# Tuning an antibody Fv against a glutaredoxin-domain protein, swap by swap

The target is a glutaredoxin domain-containing protein from Anaerofustis, possibly just one domain of it. Glutaredoxins are small proteins best known for thiol-disulfide redox chemistry.

Target: MSFKMYGMNSCIDCINAKKLLKEKNINYELIEITEDTTSMKEFLKLRDNLNEFVKVRQRSTIGVPFFVFDDGKMTFDVDEAIEHYKK

The site is a mixed surface. Helix residues T38, S39, E42, K45, L46 and N49 supply charged, polar and greasy spots; strand residues K4, Y6, E29, I31, V68, F69, G72 and M74 add a largely hydrophobic patch; and loop residues L50, D70 and D71 sit at its edges.

The binder is an antibody Fv, numbered here sequentially along each chain.

Starting design (VH, then VL): VH: EVQLVESGGGVVQPGRSLRLSCAASGFTFLIYDMHWVRQAPGKGLEWVAVIRFDDDEKYYADSVKGRFTISRDNSKSTLYLQMNNLRAEDTAVYYCARAVSPIASLGKPPGSQLAYWGQGTLVTVSS VL: QSVLTQPPSVSAAPGQKVTISCSGSSSNIGRSSVSWYQQLPGTAPKLLIYDNNKRPSGIPDRFSGSKSGTSATLGITGLQTGDEADYYCGTWDSSLNAVVFGGGTKLTVL

Structure prediction before any mutation:
Amino acid sequence: MSFKMYGMNSCIDCINAKKLLKEKNINYELIEITEDTTSMKEFLKLRDNLNEFVKVRQRSTIGVPFFVFDDGKMTFDVDEAIEHYKK
Amino acid sequence: EVQLVESGGGVVQPGRSLRLSCAASGFTFLIYDMHWVRQAPGKGLEWVAVIRFDDDEKYYADSVKGRFTISRDNSKSTLYLQMNNLRAEDTAVYYCARAVSPIASLGKPPGSQLAYWGQGTLVTVSS
Amino acid sequence: QSVLTQPPSVSAAPGQKVTISCSGSSSNIGRSSVSWYQQLPGTAPKLLIYDNNKRPSGIPDRFSGSKSGTSATLGITGLQTGDEADYYCGTWDSSLNAVVFGGGTKLTVL
């Protein structure tokens, strides 16, 4: 199951998620949200509008890493993402 | 279960207007590109319009530009097609359809491969 | 005339194989992924193939797709009477900024 990972290079959880995904030979599309304005805008559309981000918005955290699968499954948890990938 | 249910079809005279609705359920509506596709009686598929996920980016077939407006209400999980100045050639079954993948990349074409289709609603434009 | 060209009809006996062609251009098939749709009589279209050769869940592997240059092909093996339907190819056209479909192919299973 293909997925996107929204992340940023300065985020320790994103760094650890990328390492784990590489160790497991999982292919995914990385969206580095700090790379350009298009990537940031794509992420902000999710962060500003999705119910999954209610606590993120309330706490003023960024909300990365965030995983979105081709079937619409979404999660912040890399272990959940790995489990769903294998389905 | 993904479901798309069209409504609002009927018989109207040329030059009149009609608004179609598509009620969506079983998926996160706001992250998918949504389409209208029509099929005239005994004819093939003709794409009508697309609206990108959670955005006003819209594309139309040349045959409907300036007359039809696609829109969405993400809070109601509903897609709309406003059809103005209807013509006899607009007579068709109108299908609502959802793109295969969520979140088509910004700066690229909208998701154009259609995984789920409604049952359609018939629009007849006749004098 | 459809932007994408398909044969109007094909036929074969149960158990046989058919292919359905879809011919386009560099502005559509040449740069965009092809999808295929099955429309059984009196029903809405159903996605058979996306991304040129991928099958959605529930589509048996006797349906296959391929793309070469500006053309695409749908293959159906082990034909069944239930495969009798209209088949459409579709893709994005970058010069029209639109989804385009073929004119459809009627498959008859003899």

In the starting model, every listed contact came from VH. In CDR-H1, T28, L30 and I31 lay against target M74 and L50, while Y32 hydrogen-bonded to the backbone of G72. In CDR-H3, P102 met D70, I103 sat among E42, L46 and V68 with a backbone hydrogen bond to K4, and L106 covered K41 and E42.

Structures and binding effects alike are computed, plausible perhaps, but not measured.

## 1. VH I31L and L106E

This step made two swaps, I31L in CDR-H1 and L106E in CDR-H3. The pair is predicted to be severely damaging, so the working design stayed as it was. I31 had touched target L50 and M74, and L106 had touched K41 and E42; with both changed, the model no longer placed the binder reliably. One possible reason is that E106 brought a negative charge towards the target's E42, but the swaps were not separated.

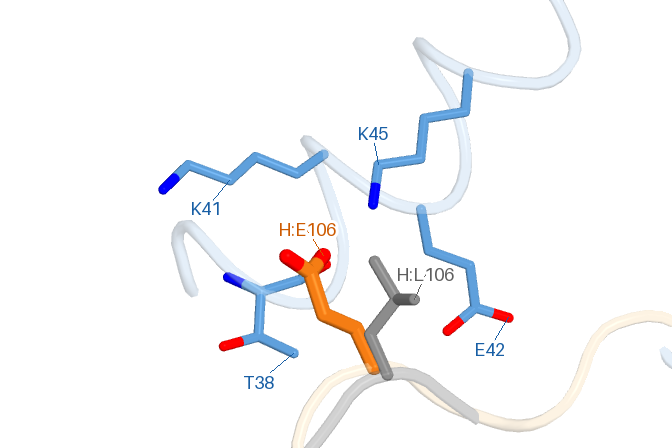
Close-up of VH L106E near target T38, K41, E42 and K45, with the old side chain gray, the new one orange and the target's residues blue. Dashes in these pictures mark polar contacts in a single prediction; the text counts only contacts that most of the models share.

## 2. VH L30M and L106N

Here L30M in CDR-H1 was paired with L106N in CDR-H3. Predicted binding was essentially unchanged, and the swaps were not kept. M30 held L50 and added N49, as a similarly greasy side chain might. N106 gave up K41 and E42 for T38, and VH D54 gained a salt bridge with K45. These shifts brought no net predicted benefit.

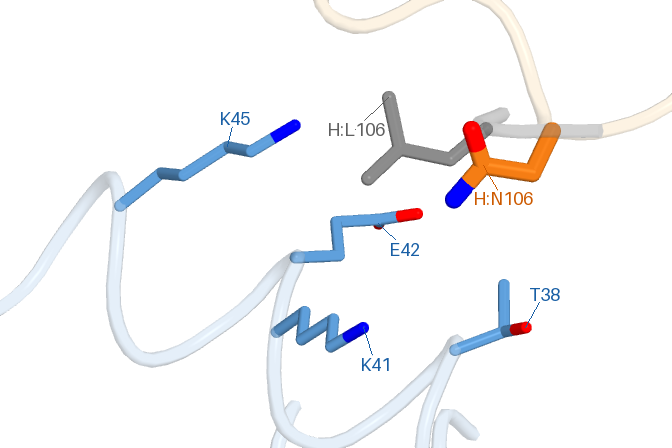
Close-up of VH L106N near target T38, K41, E42 and K45.

## 3. VH D54G, S101R and L106P

Three swaps went in together: D54G in CDR-H2, plus S101R and L106P in CDR-H3. The combination is predicted to be advantageous and became the new working design. G54, like D54 before it, only grazed K45. R101 now lay against D70, where S101 had scarcely reached, and P106 touched T38 and E42 instead of K41 and E42. Elsewhere, VH F53 gained E42 and L46, and S105 gained a hydrogen bond to E29. Opposite charges at R101 and D70 may have helped, though no swap can be credited alone.

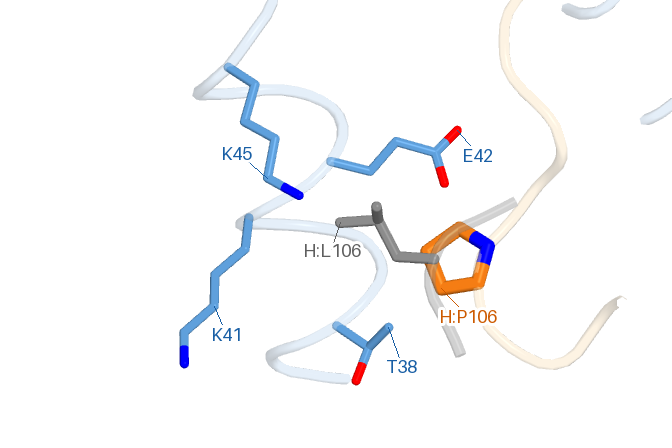
Close-up of VH L106P near target T38, K41, E42 and K45.

## 4. VH P102L

A single swap, P102L, was tried in CDR-H3. It is strongly disfavored by the calculation, and P102 was retained. The proline had rested on the target's D70; with leucine there, no dependable placement of the binder emerged. Both side chains are nonpolar, so greasiness alone does not account for the loss. Proline's more rigid backbone may matter here.

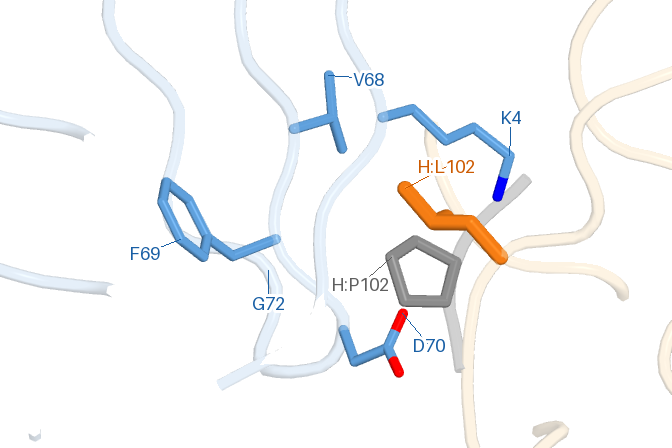
Close-up of VH P102L laid onto the earlier design's pose, near target K4, V68, F69, D70 and G72.

## 5. VH I103V

This step trimmed one CDR-H3 side chain with I103V. Predicted binding was improved, and V103 was carried forward. The backbone hydrogen bond to K4 survived, as did contact with K4 and V68, but L46 was lost. F53 also let go of K45, P106 let go of T38, and VH D55 came near E42, placing two negative charges close together. Valine is still hydrophobic, which suits V68, but the contacts do not explain why it should beat isoleucine.

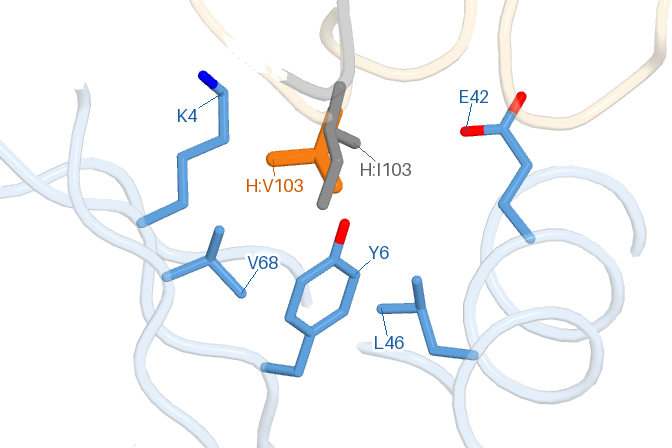
Close-up of VH I103V near target K4, Y6, E42, L46 and V68.

## 6. VH Y32I, D56Y and P102S

The next swaps were Y32I in CDR-H1, D56Y in CDR-H2 and P102S in CDR-H3. Together they are predicted to be severely damaging, and none was kept. Y32 had only brushed D71 and G72, D56 had formed a salt bridge with K45, and P102 had covered V68 and D70. The altered binder could not be positioned with confidence. Tyrosine cannot replace the negative charge of D56, which is one plausible contributor among three.

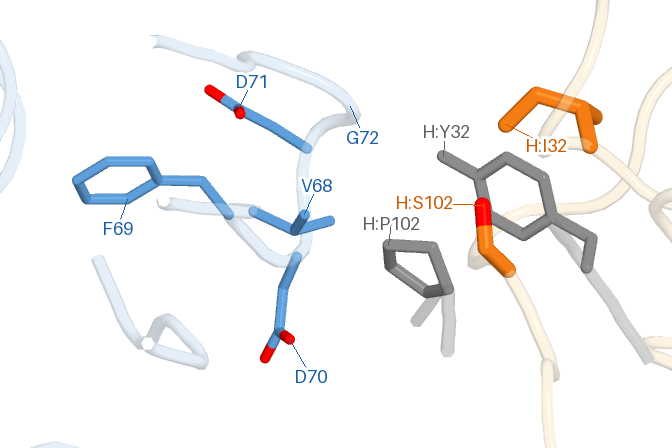
Close-up of VH P102S and Y32I near target V68, F69, D70, D71 and G72.

## 7. VH L30Y and Y32F

Two CDR-H1 swaps were combined, L30Y and Y32F. The calculation strongly disfavored them, leaving the working design in place. Y30 kept L50, lost N49, and gained hydrogen bonds to E52 and to the backbone of N51. F32 sat more fully on D71 and G72, and F53 regained K45. Against that, the R52 salt bridge with E42 and the G54 backbone hydrogen bond to K45 disappeared, as did the close approach of D55 to E42. Losing the charge pairing at E42 may have outweighed the new contacts.

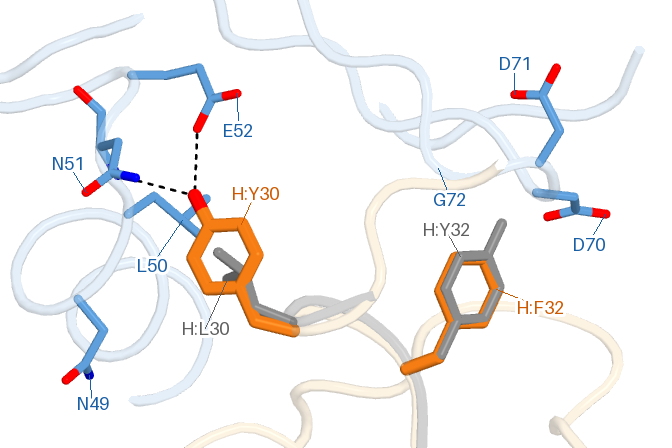
Close-up of VH L30Y and Y32F, with the old binder laid onto the new pose, near target N49, L50, N51, E52, D70, D71 and G72.

## 8. VH F53Y, P102W and S105K

This step joined F53Y in CDR-H2 with P102W and S105K in CDR-H3. The set is predicted to be severely damaging and was dropped. Before it, F53 had covered L46, P102 had covered V68 and D70, and S105 had hydrogen-bonded to E29. Afterwards the model offered no trustworthy arrangement. Tryptophan is far bulkier than proline, which may have been a problem, but the three effects cannot be divided.

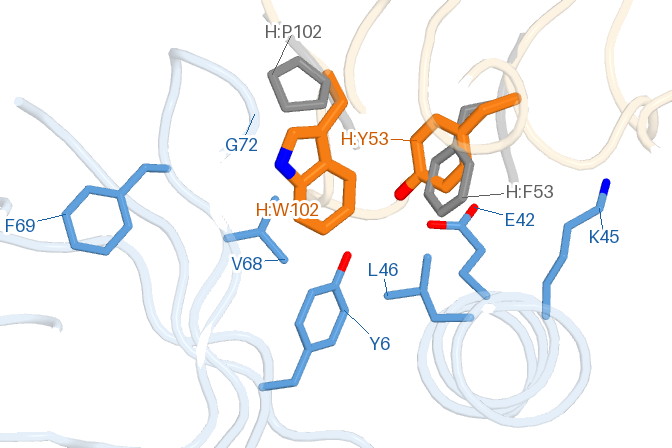
Close-up of VH P102W and F53Y laid onto the earlier design's pose, near target Y6, E42, K45, L46, V68, F69 and G72.

## 9. VH R52Y, D56E and V100T

Swaps R52Y and D56E altered CDR-H2, while V100T altered CDR-H3. Predicted binding was greatly reduced, so all three were set aside. R52 had bridged to E42, but Y52 held no lasting contact. E56 kept its negative charge yet paired with K41 rather than K45. T100, like V100, hardly reached D70. R101 gained a salt bridge with D70, while G54 lost its backbone hydrogen bond to K45 and D55 moved away from E42. The missing positive charge opposite E42 is a likely factor, not a proven one.

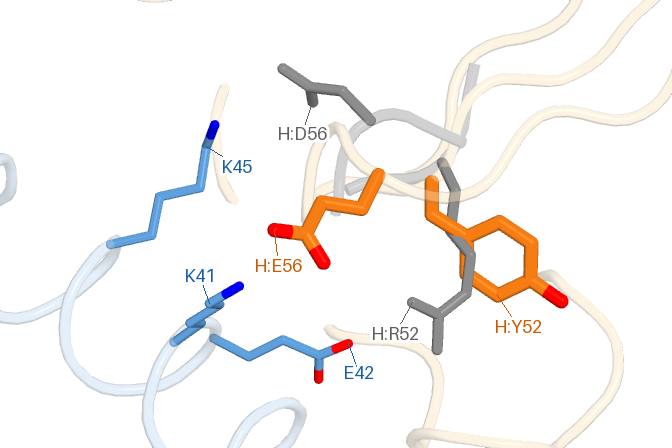
Close-up of VH D56E and R52Y near target K41, E42 and K45.

## 10. VH T28S and L30I

Two conservative CDR-H1 swaps were made, T28S and L30I. The pair is predicted to be damaging, though less drastically than some, and was not kept. T28 had rested on M74, which the smaller S28 only skimmed. I30 held N49 and L50 and even added K45. Reduced hydrophobic contact at M74 may have contributed, but the pair was not split.

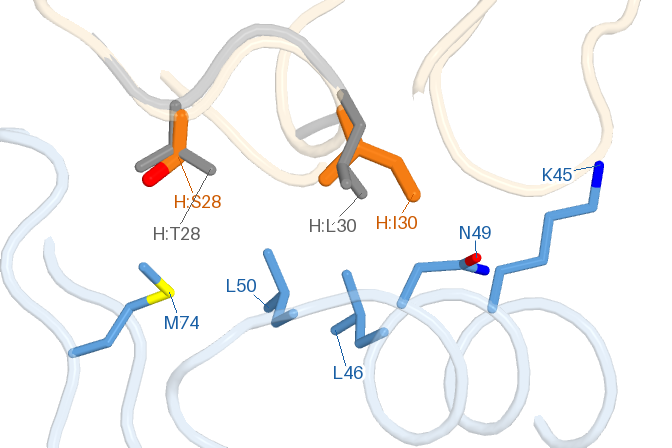
Close-up of VH L30I and T28S near target K45, L46, N49, L50 and M74.

## 11. VH R52P and V103A

R52P in CDR-H2 was tested with V103A in CDR-H3. The calculation strongly disfavored the pair, and both original residues stayed. R52 had provided the salt bridge with E42; V103 had covered K4 and V68 while its backbone hydrogen-bonded to K4. No reliable pose remained. Proline has no charge to offer E42, and alanine offers less greasy surface, so either change could have hurt.

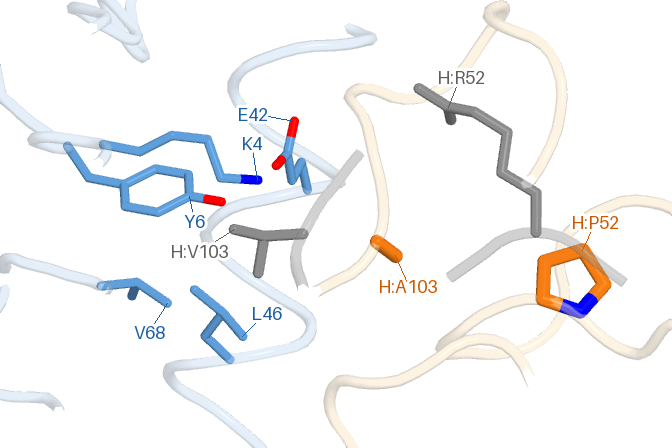
Close-up of VH V103A and R52P near target K4, Y6, E42, L46 and V68.

## 12. VH L30Y, F53Y and P102L

This step brought together L30Y in CDR-H1, F53Y in CDR-H2 and P102L in CDR-H3. It is predicted to be severely damaging, and the working design was untouched. L30 had contacted N49 and L50, F53 had contacted L46, and P102 had contacted V68 and D70; the new model settled on no clear placement. P102L had already been strongly disfavored alone, so this result says little about the two tyrosines.

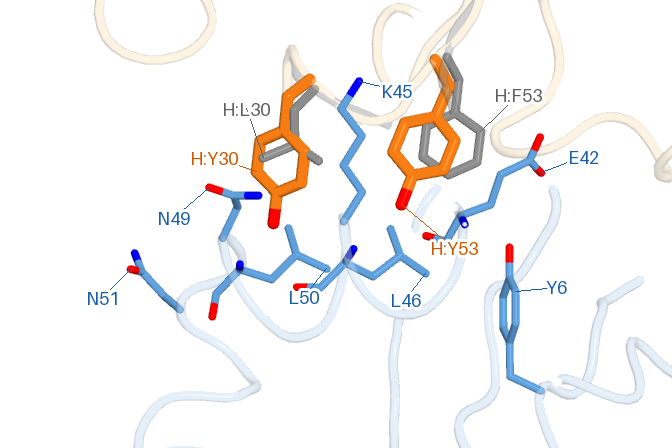
Close-up of VH L30Y and F53Y laid onto the earlier design's pose, near target Y6, E42, K45, L46, N49, L50 and N51.

## 13. VH Y32W and D55N

Y32W in CDR-H1 was paired with D55N in CDR-H2. Predicted binding was improved, and both swaps entered the working design. Y32 had only grazed D71 and G72, whereas W32 lay firmly against both. N55 stayed at the fringe of E42 without the negative charge of D55. P102 traded V68 for F69, and P106 lost E42. A larger aromatic surface and relief of charge repulsion are both plausible reasons, and the step cannot rank them.

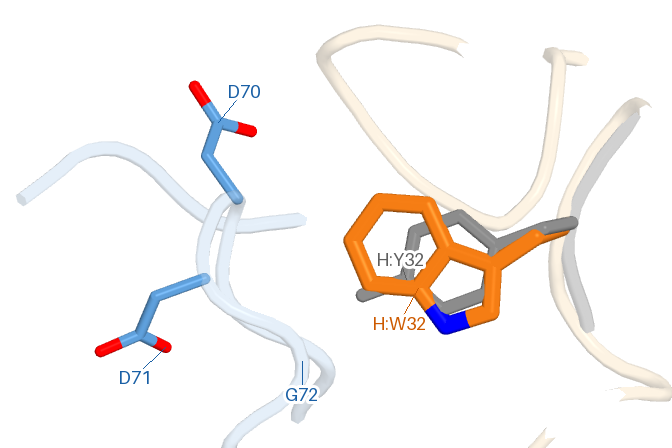
Close-up of VH Y32W near target D70, D71 and G72.

## 14. VH L30G

One CDR-H1 swap, L30G, removed a side chain. It is predicted to be damaging, and L30 was restored. The leucine had covered N49 and L50; G30 made no lasting contact with the target, although P102 picked up V68 again. Because this swap stood alone, the reduction can be assigned to it, most simply through lost hydrophobic contact.

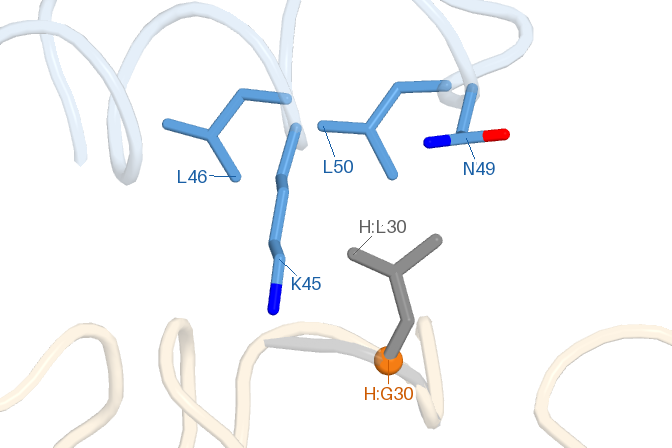
Close-up of VH L30G near target K45, L46, N49 and L50.

## 15. VH R52D and R101S

The swaps were R52D in CDR-H2 and R101S in CDR-H3. Predicted binding was greatly reduced, and neither was retained. R52 had bridged to E42, while D52 bridged to K45 instead. R101 had covered D70, which S101 scarcely met. F53 gained E42 and K45, and P106 gained T38, but W32 lost G72. Both swaps removed a positive charge facing an acidic target residue, a reasonable but unseparated explanation.

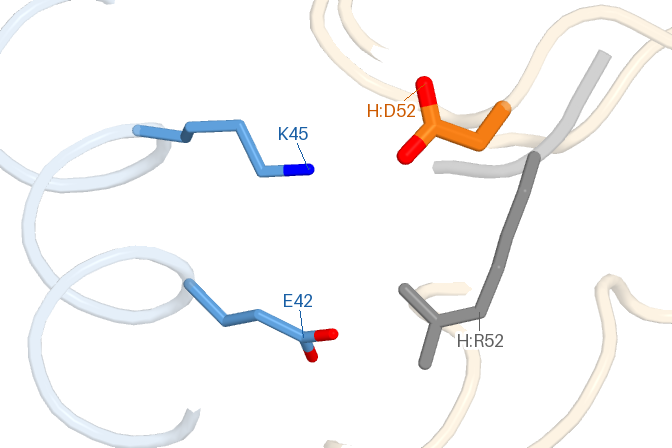
Close-up of VH R52D near target E42 and K45.

## The best design

The best design overall was the one from step 13. It carries six VH swaps, Y32W, D54G, D55N, S101R, I103V and L106P, with VL unchanged, and its predicted binding is far better than the starting design's.

Final design (VH, then VL): VH: EVQLVESGGGVVQPGRSLRLSCAASGFTFLIWDMHWVRQAPGKGLEWVAVIRFGNDEKYYADSVKGRFTISRDNSKSTLYLQMNNLRAEDTAVYYCARAVRPVASPGKPPGSQLAYWGQGTLVTVSS VL: QSVLTQPPSVSAAPGQKVTISCSGSSSNIGRSSVSWYQQLPGTAPKLLIYDNNKRPSGIPDRFSGSKSGTSATLGITGLQTGDEADYYCGTWDSSLNAVVFGGGTKLTVL

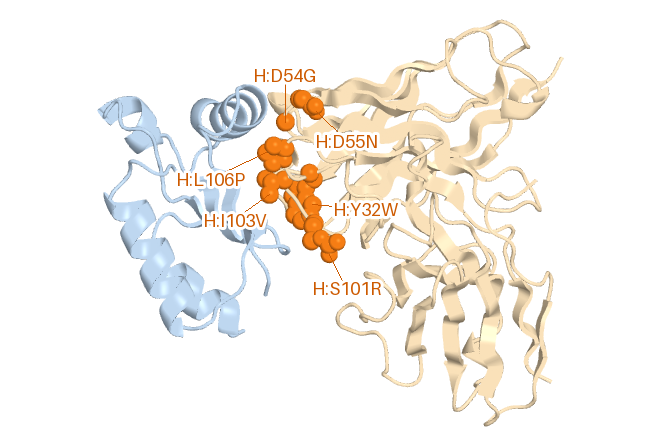
The whole final complex, with the target pale blue, the binder pale orange and the side chains that differ from the start shown as orange spheres.

## What this target wants from a binder

The predictions favor a VH-led interface. In CDR-H1, position 30 wants a greasy side chain for N49 and L50: glycine was worse alone, methionine was tolerated alongside L106N, and isoleucine and tyrosine appeared only in losing combinations. Position 32 seems to suit tryptophan against D71 and G72, though it arrived with D55N. T28 and I31 are best left alone, on thinner evidence.

In CDR-H2, the safest course is to keep arginine at 52 for E42 and aspartate at 56 for K45; every replacement lost, always in company. F53, over L46, also looks worth keeping, but was never tested singly.

In CDR-H3, keep proline at 102, since leucine failed alone and serine and tryptophan failed in combinations. Valine is favored at 103, beside K4 and V68. Arginine at 101, facing D70, and proline at 106 are supported only as part of winning groups. Avoid glutamate at 106, and be wary of adding negative charge near E42 or removing the positive charge that faces it.